# Reading mutations in a minibinder for a cupin protein

The target is a cupin domain-containing protein from Nitrobacteraceae.

Target sequence: MSVVRDNAEPLAIVFEDDGLVPNNILPFLVYQAAVKLDSRQPEETIERLFEANGWGGTWRNGVFDYLHYHATVHEVLGVARGSARVRFGGDHGQELEIKAGDVAILPAGTGHQRIKASADFCVIGAYPPGAKMEVTRATPENHAKALKTIPNVARPPADPVTGKNGALMPLWR

Starting minibinder sequence: RSRREVIQNLLQYFAQELRPLYEDRLREIFRSGGYFRRSDDELQRILFELLDELERDHPDEAERLFDFFGDDEDAQELRRRRK

Modelled complex:
């Protein structure tokens, strides 16, 4: 039995480069309530799902309350517990409420910053194969460097939620 | 910013940037929701132990951690209190 709800489809949002946060021409994707979580082991449910779809290097924690992005990798965040309000796309982006069962997929360069979170907020982060993850603070110097790196980040092998034929594949062509 | 929020940001660095070094230890510490069941004092003790280990075993990584938080006065204050 799949842990992904039937007919799960992401919302797609393109965040423009704002001069400080590069963002990406690829859309940010968010699946709302797409993962059927095990109430006892929600973290493992998400980790197994991401790994089955080729996204690894997993970690468990939250989201920094600093504006940051990853210029070298695409990132998936799955919410295992609780909820948070997170601003995606930099100061001119969007604040979204994300909660257990949601999955956000951030193309390289996508700004993000936790605004607030429940005490039990826990997210699973993961990356495509061969990724060298680093956290980049949003500064003008880092922006200039990121513009040279982001175009070279390889497409992932599959949508981390819906697999090799999932919605990410045509959206990130 | 609360003390807990500052501690959580520093632990986040261990979870993400230092994952190759600390993933097994962090998974044990935070198994099955252990993170939110801990008091601020318990989380601070965990953080200070991790920082002590990092400075001892990987001093270049420790310097990179505090450089990342270089403009965070609350994080620098926690560093000073530990010493």
């Amino acid at each position: 039995m799949s842990v992904v709800r039937d007919n799960a489809e992401p919302l797609a949002i393109v965040f423009e480069d704002d001069g400080l946060v590069p963002n990406n021409i690829l859309p940010f994707l968010v699946y709302q309530a797409a993962v059927k979580l095990d109430s006892r082991q929600p973290e493992e449910t998400i980790e197994r799902l991401f790994e089955a779809n080729g996204w690894g290097g997993t970690w468990r924690n939250g989201v920094f309350d600093y504006l940051h992005y990853h210029a070298t990798v695409h990132e998936v965040l799955g919410v295992a517990r609780g909820s948070a309000r997170v601003r995606f796309g930099g100061d001119h982006g969007q604040e979204l409420e994300i909660k257990a069962g949601d999955v956000a997929i951030l193309p390289a360069g996508t700004g993000h910053q936790r605004i607030k979170a429940s005490a039990d907020f826990c997210v699973i982060g993961a990356y495509p194969p061969g990724a060298k993850m680093e956290v980049t603070r949003a500064t003008p110097e880092n922006h200039a460097k990121a513009l040279k790196t982001i175009p070279n980040v390889a497409r992932p092998p599959a949508d981390p939620v819906t697999g090799k034929n999932g919605a990410l594949m045509p959206l990130w062509r | 910013r609360s003390r807990r929020e500052v501690i959580q940001n520093l632990l986040q660095y261990f979870a993400q940037e230092l994952r190759p070094l600390y993933e097994d230890r962090l998974r044990e510490i935070f198994r099955s929701g252990g993170y939110f069941r801990r008091s601020d004092d318990e989380l601070q003790r965990i953080l200070f132990e991790l920082l002590d280990e990092l400075e001892r075993d990987h001093p270049d990584e420790a310097e990179r951690l505090f450089d990342f938080f270089g403009d965070d006065e609350d994080a620098q204050e926690l560093r000073r209190r530990r010493k």

Every structure and binding change described here is a model's prediction, not a measurement.

## The binder's helix 4, helix 1 and the loop after helix 1

With the starting design as the reference, what does R79L do in helix 4?

Prediction: The mutation is expected to be harmless, with the variant scoring about level. Neither arginine nor leucine makes steady contact with the target here, which probably explains the tolerance. The backbone of binder Arg31 gains a hydrogen bond to target Arg60, to no evident benefit. The reference stays.

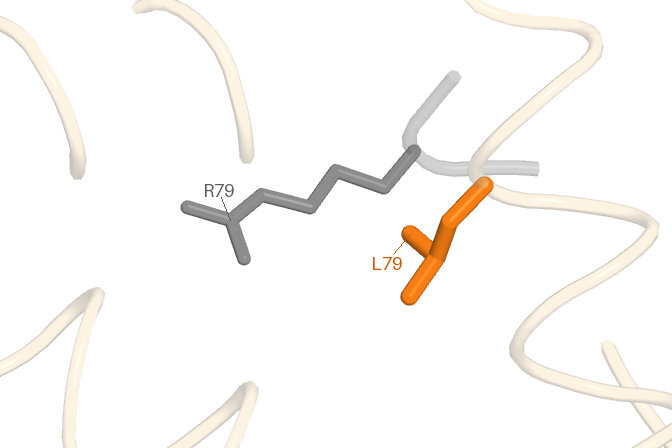
R79L, with no target residue near enough to draw; close-ups show the old side chain in gray, the new one in orange and target residues in blue. In every panel, a dashed line is a polar contact in that particular model; the discussion ignores those that don't recur across predictions.

How does R19K, in helix 1, compare with the reference?

Prediction: This variant is expected to be a weaker binder and is set aside. Binder Arg19 lies against target Gly57 and hydrogen-bonds to its backbone. Lysine rests on target Gly57 and Thr58 but forms no such bond. Since the charge is unchanged, the reach and hydrogen-bonding capacity of arginine's guanidinium group seem to be what matters.

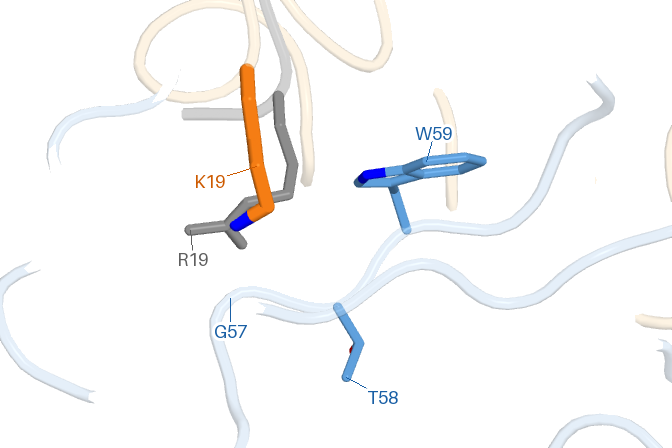
R19K beside target Gly57, Thr58 and Trp59.

What follows from F36R, in the loop after helix 1?

Prediction: The mutation is expected to reduce affinity sharply and is not kept. Binder Phe36 packs against target Arg81 and Asp120. Arginine keeps both neighbors but brings its positive charge close to that of Arg81, so repulsion may be a problem in this pose. Helix 1 also loses contacts with target Asn61, Gly62 and Asp65, despite a new salt bridge from binder Glu5 to target Arg114.

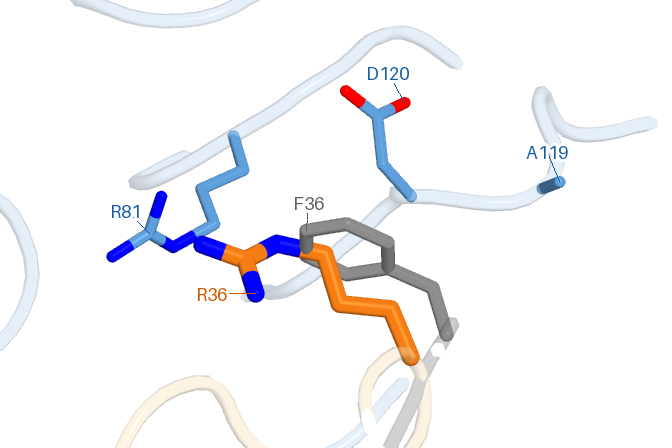
F36R with target Arg81, Ala119 and Asp120.

## Helix 3 and the target's loops around Trp59 and Tyr66

What is the effect of F68Y, which adds a hydroxyl to a ring in helix 3?

Prediction: The variant scores far below the reference and is dropped. Binder Phe68 nestles against target Phe64, Val135 and Arg137, while its backbone hydrogen-bonds to Arg137. Tyrosine preserves the Val135 and Arg137 contacts but loses Phe64, and binder Arg19 loses its bond to target Gly57. The polar hydroxyl may fit poorly among these largely nonpolar surfaces.

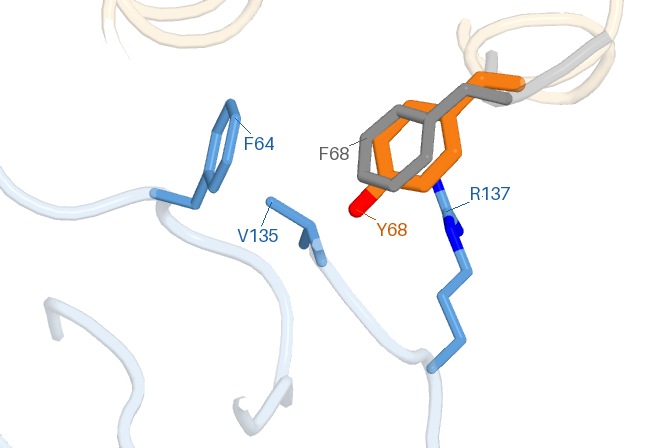
F68Y among target Phe64, Val135 and Arg137.

How does the design respond to R27V, in helix 1?

Prediction: A much weaker binder is expected, so arginine stays. Binder Arg27 forms a salt bridge with target Glu47 and hydrogen-bonds to both the side chain and backbone of target Thr58. Short, nonpolar valine can do none of this and only grazes target Trp59. Losing those polar links apparently outweighs any relief from removing a positive charge near target Arg60.

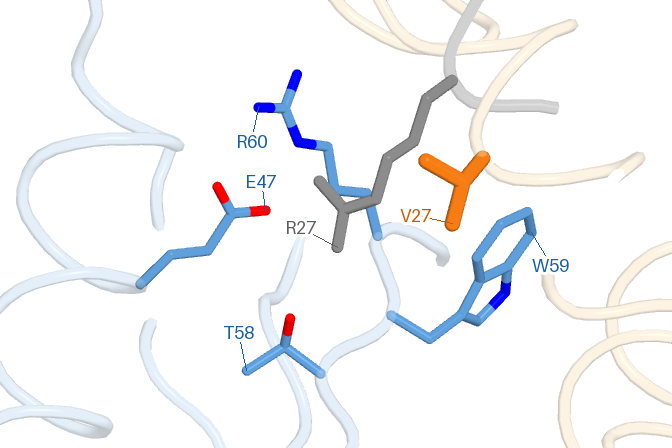
R27V with target Glu47, Thr58, Trp59 and Arg60.

What happens when S32K, in the loop after helix 1, is paired with F69Y in helix 3?

Prediction: The pair is predicted to be very harmful, and neither mutation is kept. Binder Ser32 has no steady partner, and lysine merely brushes target Glu43, Arg60 and Arg81. Binder Tyr69 packs against target Tyr66 as phenylalanine does and adds a hydrogen bond to it. However, binder Asp72 loses its own bond to Tyr66, and binder Phe68 loses touch with target Phe64. The new bond may simply displace the old one, but the blame cannot be divided between the mutations.

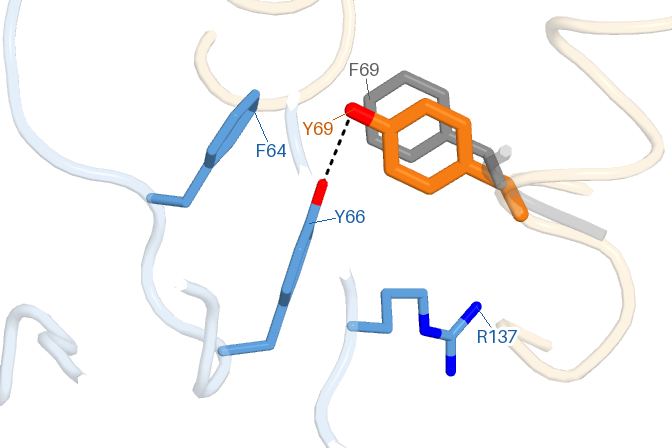
F69Y near target Phe64, Tyr66 and Arg137.

What does N9R do near the start of helix 1?

Prediction: The variant scores far below the reference and is discarded. Binder Asn9 sits against target Phe64 and hydrogen-bonds to the side chain and backbone of target Asp65. Arginine might seem a natural partner for that aspartate, but the variant cannot be placed reliably on the target, so its contacts are unknown. The site may need a compact polar group.

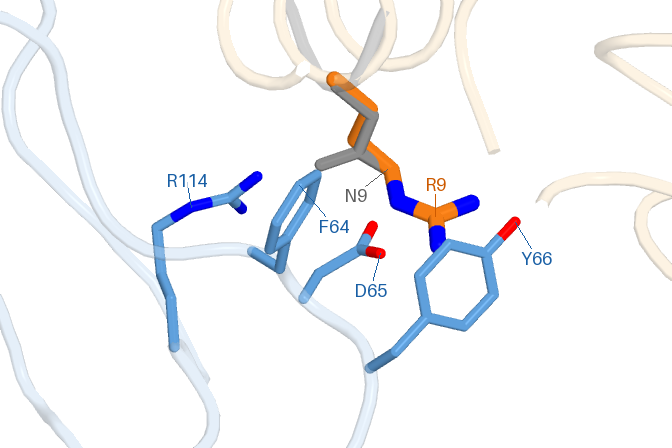
N9R overlaid on the earlier design's pose, with target Phe64, Asp65, Tyr66 and Arg114.

What about A15N, further along helix 1?

Prediction: This mutation is expected to enhance affinity, and the variant becomes the reference. Binder Ala15 only rests against target Asn61. Asparagine packs against target Trp59 and hydrogen-bonds to the backbone of target Arg60, a bond that alanine's methyl group cannot make and a plausible source of the gain. Other contacts shift too: binder Gln8 bonds to target Asn61 and binder Glu5 pairs with target Arg114, while links to target Gly62 and the Asp65 backbone lapse.

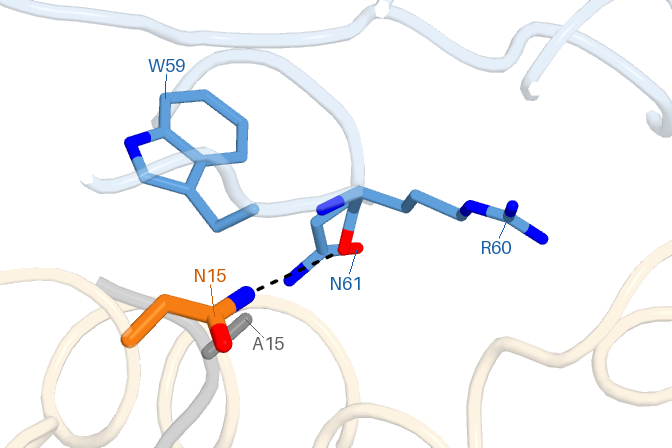
A15N beside target Trp59, Arg60 and Asn61.

With Asn15 in place, what does F68G do in helix 3?

Prediction: Affinity is expected to fall steeply, and the reference stands. Glycine removes the ring that lies against target Phe64, Val135 and Arg137, and no trustworthy bound arrangement emerges. Lost packing is a likely cause, though glycine's flexibility could also unsettle the helix.

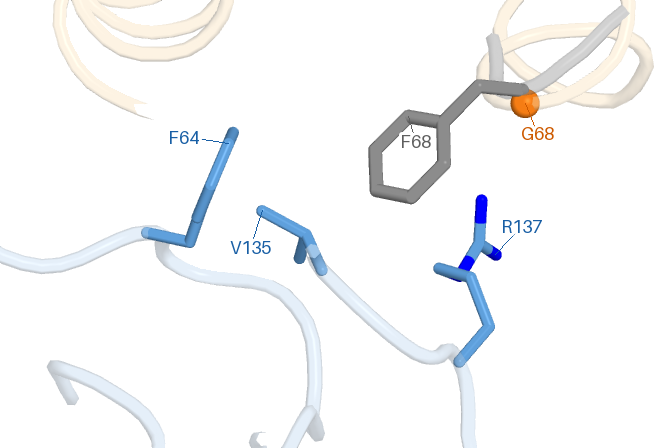
F68G overlaid on the earlier design's pose, with target Phe64, Val135 and Arg137.

How does the charge reversal R31E fare, just after helix 1?

Prediction: It is predicted to be harmful and is not carried forward. Binder Arg31 makes only glancing contact with target Arg60. Glutamate packs against Arg60 and bonds to it through the binder's backbone, but also sits near the negative charge of target Glu47. That repulsion, along with a lost hydrogen bond from binder Ser32 to target Glu43, may outweigh the closer contact.

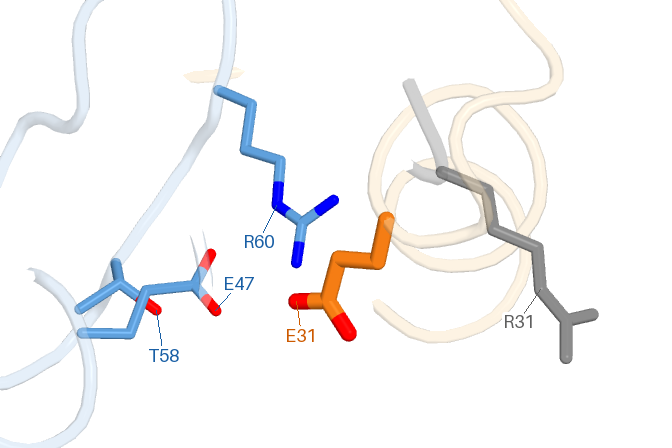
R31E with target Glu47, Thr58 and Arg60.

What does F68Y do in the reference that carries Asn15?

Prediction: Here too, the variant is expected to be a much weaker binder and is dropped. The model cannot settle on a placement, so there are no tyrosine contacts to compare with phenylalanine's packing on target Phe64, Val135 and Arg137. Taken together, the glycine and tyrosine variants suggest that this site wants a ring without a polar tip.

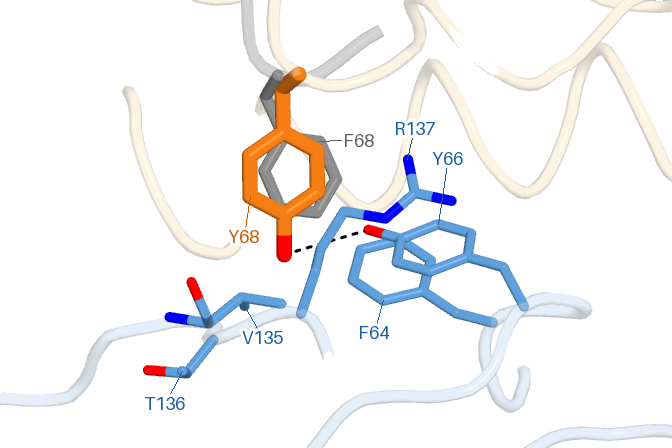
F68Y with target Phe64, Tyr66, Val135, Thr136 and Arg137.

## Around target Val135 and Asn61, and the binder's helix 2

What comes of combining E17I, in helix 1, with F36R in the following loop?

Prediction: The double variant scores above the reference and replaces it. Binder Glu17 packs against target Glu134 and Val135 and bonds to the Val135 backbone, but its charge lies near that of Glu134. Isoleucine gives up the bond, keeps the packing and removes the like charge, which plausibly suits this patch. Binder Tyr13 also gains contact with target Val135, and binder Phe68 with target His68, while the Glu5 and Gln8 links that came with A15N disappear.

Binder Arg36 leaves phenylalanine's place against target Arg81 and Asp120 and just skims target Phe121. Avoiding Arg81 may explain why it is tolerated here, unlike in the starting design. Neither mutation is tested alone in this background, so neither can take the credit.

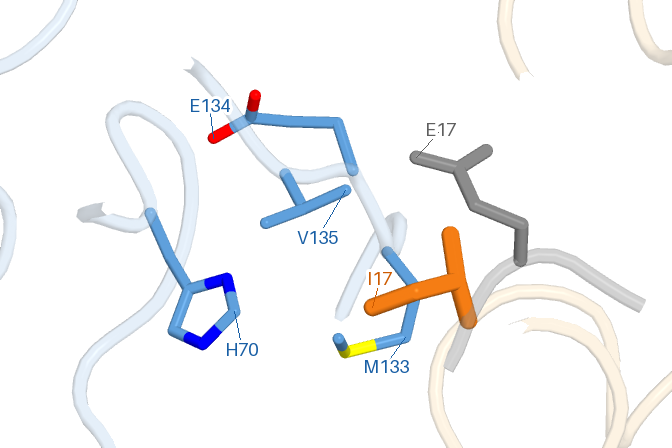
E17I beside target His70, Met133, Glu134 and Val135.

What is the effect of Q44E, in helix 2?

Prediction: Affinity is expected to stay about the same, and the reference is retained. Neither glutamine nor glutamate has a lasting contact with the target, so the added charge probably matters little. Elsewhere, binder Arg19 switches its backbone partner from target Thr58 to Gly57, and binder Gln16 loses a bond to target His70, with no clear net effect.

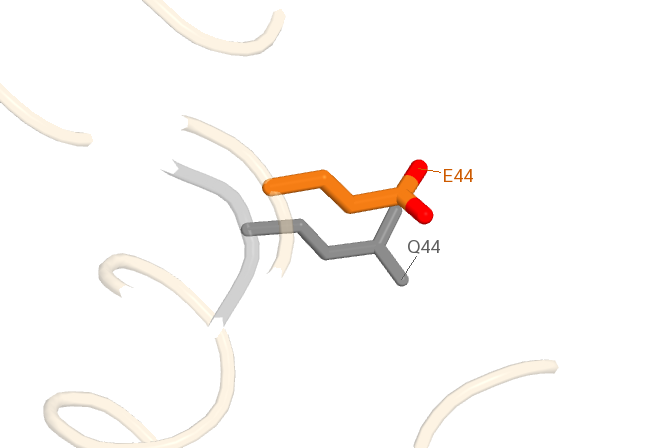
Q44E, with no target residue close enough to draw.

How does Y35I, in the loop after helix 1, affect the design?

Prediction: The mutation is predicted to be helpful, and this variant becomes the reference. Binder Tyr35 hydrogen-bonds to target Asn61, whereas isoleucine has no steady contact with the target. The contacts do not explain the gain, but they suggest that this hydrogen bond is dispensable.

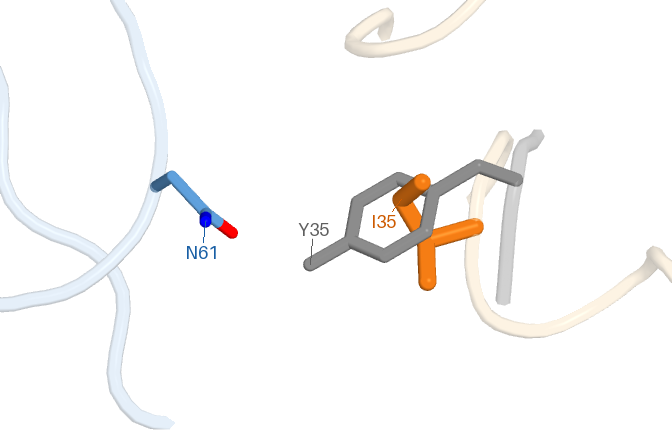
Y35I and target Asn61.

What does F30L do at the end of helix 1?

Prediction: The variant is expected to be a weaker binder, so phenylalanine stays. Binder Phe30 packs against target Asn61, a contact that the smaller leucine does not maintain. Binder Gln12 also loses its packing on target Trp59, and binder Gln16 its bond to target His70. The broad ring may help seat the whole helix.

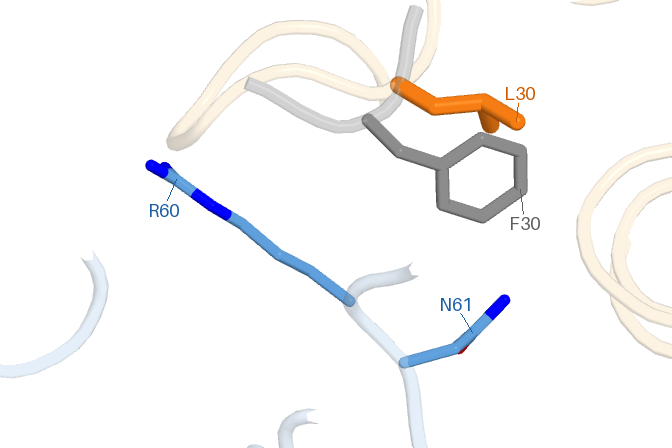
F30L near target Arg60 and Asn61.

## The whole interface

The best design carries A15N, E17I, Y35I and F36R. It is predicted to be a much stronger binder than the starting design, and its interface is modelled with confidence.

Final sequence: RSRREVIQNLLQYFNQILRPLYEDRLREIFRSGGIRRRSDDELQRILFELLDELERDHPDEAERLFDFFGDDEDAQELRRRRK

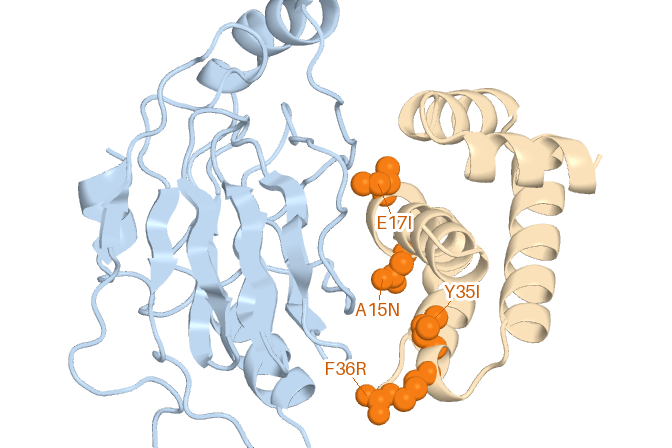
The final complex, with the target in pale blue, the binder in pale orange and the side chains that differ from the start as orange spheres.

The predictions favor a binder that presents polar side chains from helix 1 to the target's loop around Trp59. Binder Asn15 and Arg19 bond to the backbones of target Arg60 and Thr58, while binder Gln12 and Phe30 meet target Asn61. Binder Gln16, never mutated, bonds to target His70, Glu75 and Tyr127. Binder Arg27 matters in the starting pose, although it is not among the final contacts.

Around target Val135, the predictions favor nonpolar packing, above all from phenylalanine at binder position 68, joined by binder Tyr13 and Ile17. Target Tyr66 takes a compact polar partner in binder Asn9, along with binder Phe69 and Asp72. Salt bridges from binder Arg1 to target Asp65 and from binder Asp71 to target Arg137 complete the interface.

The predictions argue against tyrosine or glycine at binder position 68, arginine at 9, lysine at 19, valine at 27, leucine at 30, and S32K paired with F69Y. They also suggest keeping negative charge away from target Glu47, and perhaps Glu134, and positive charge away from target Arg81.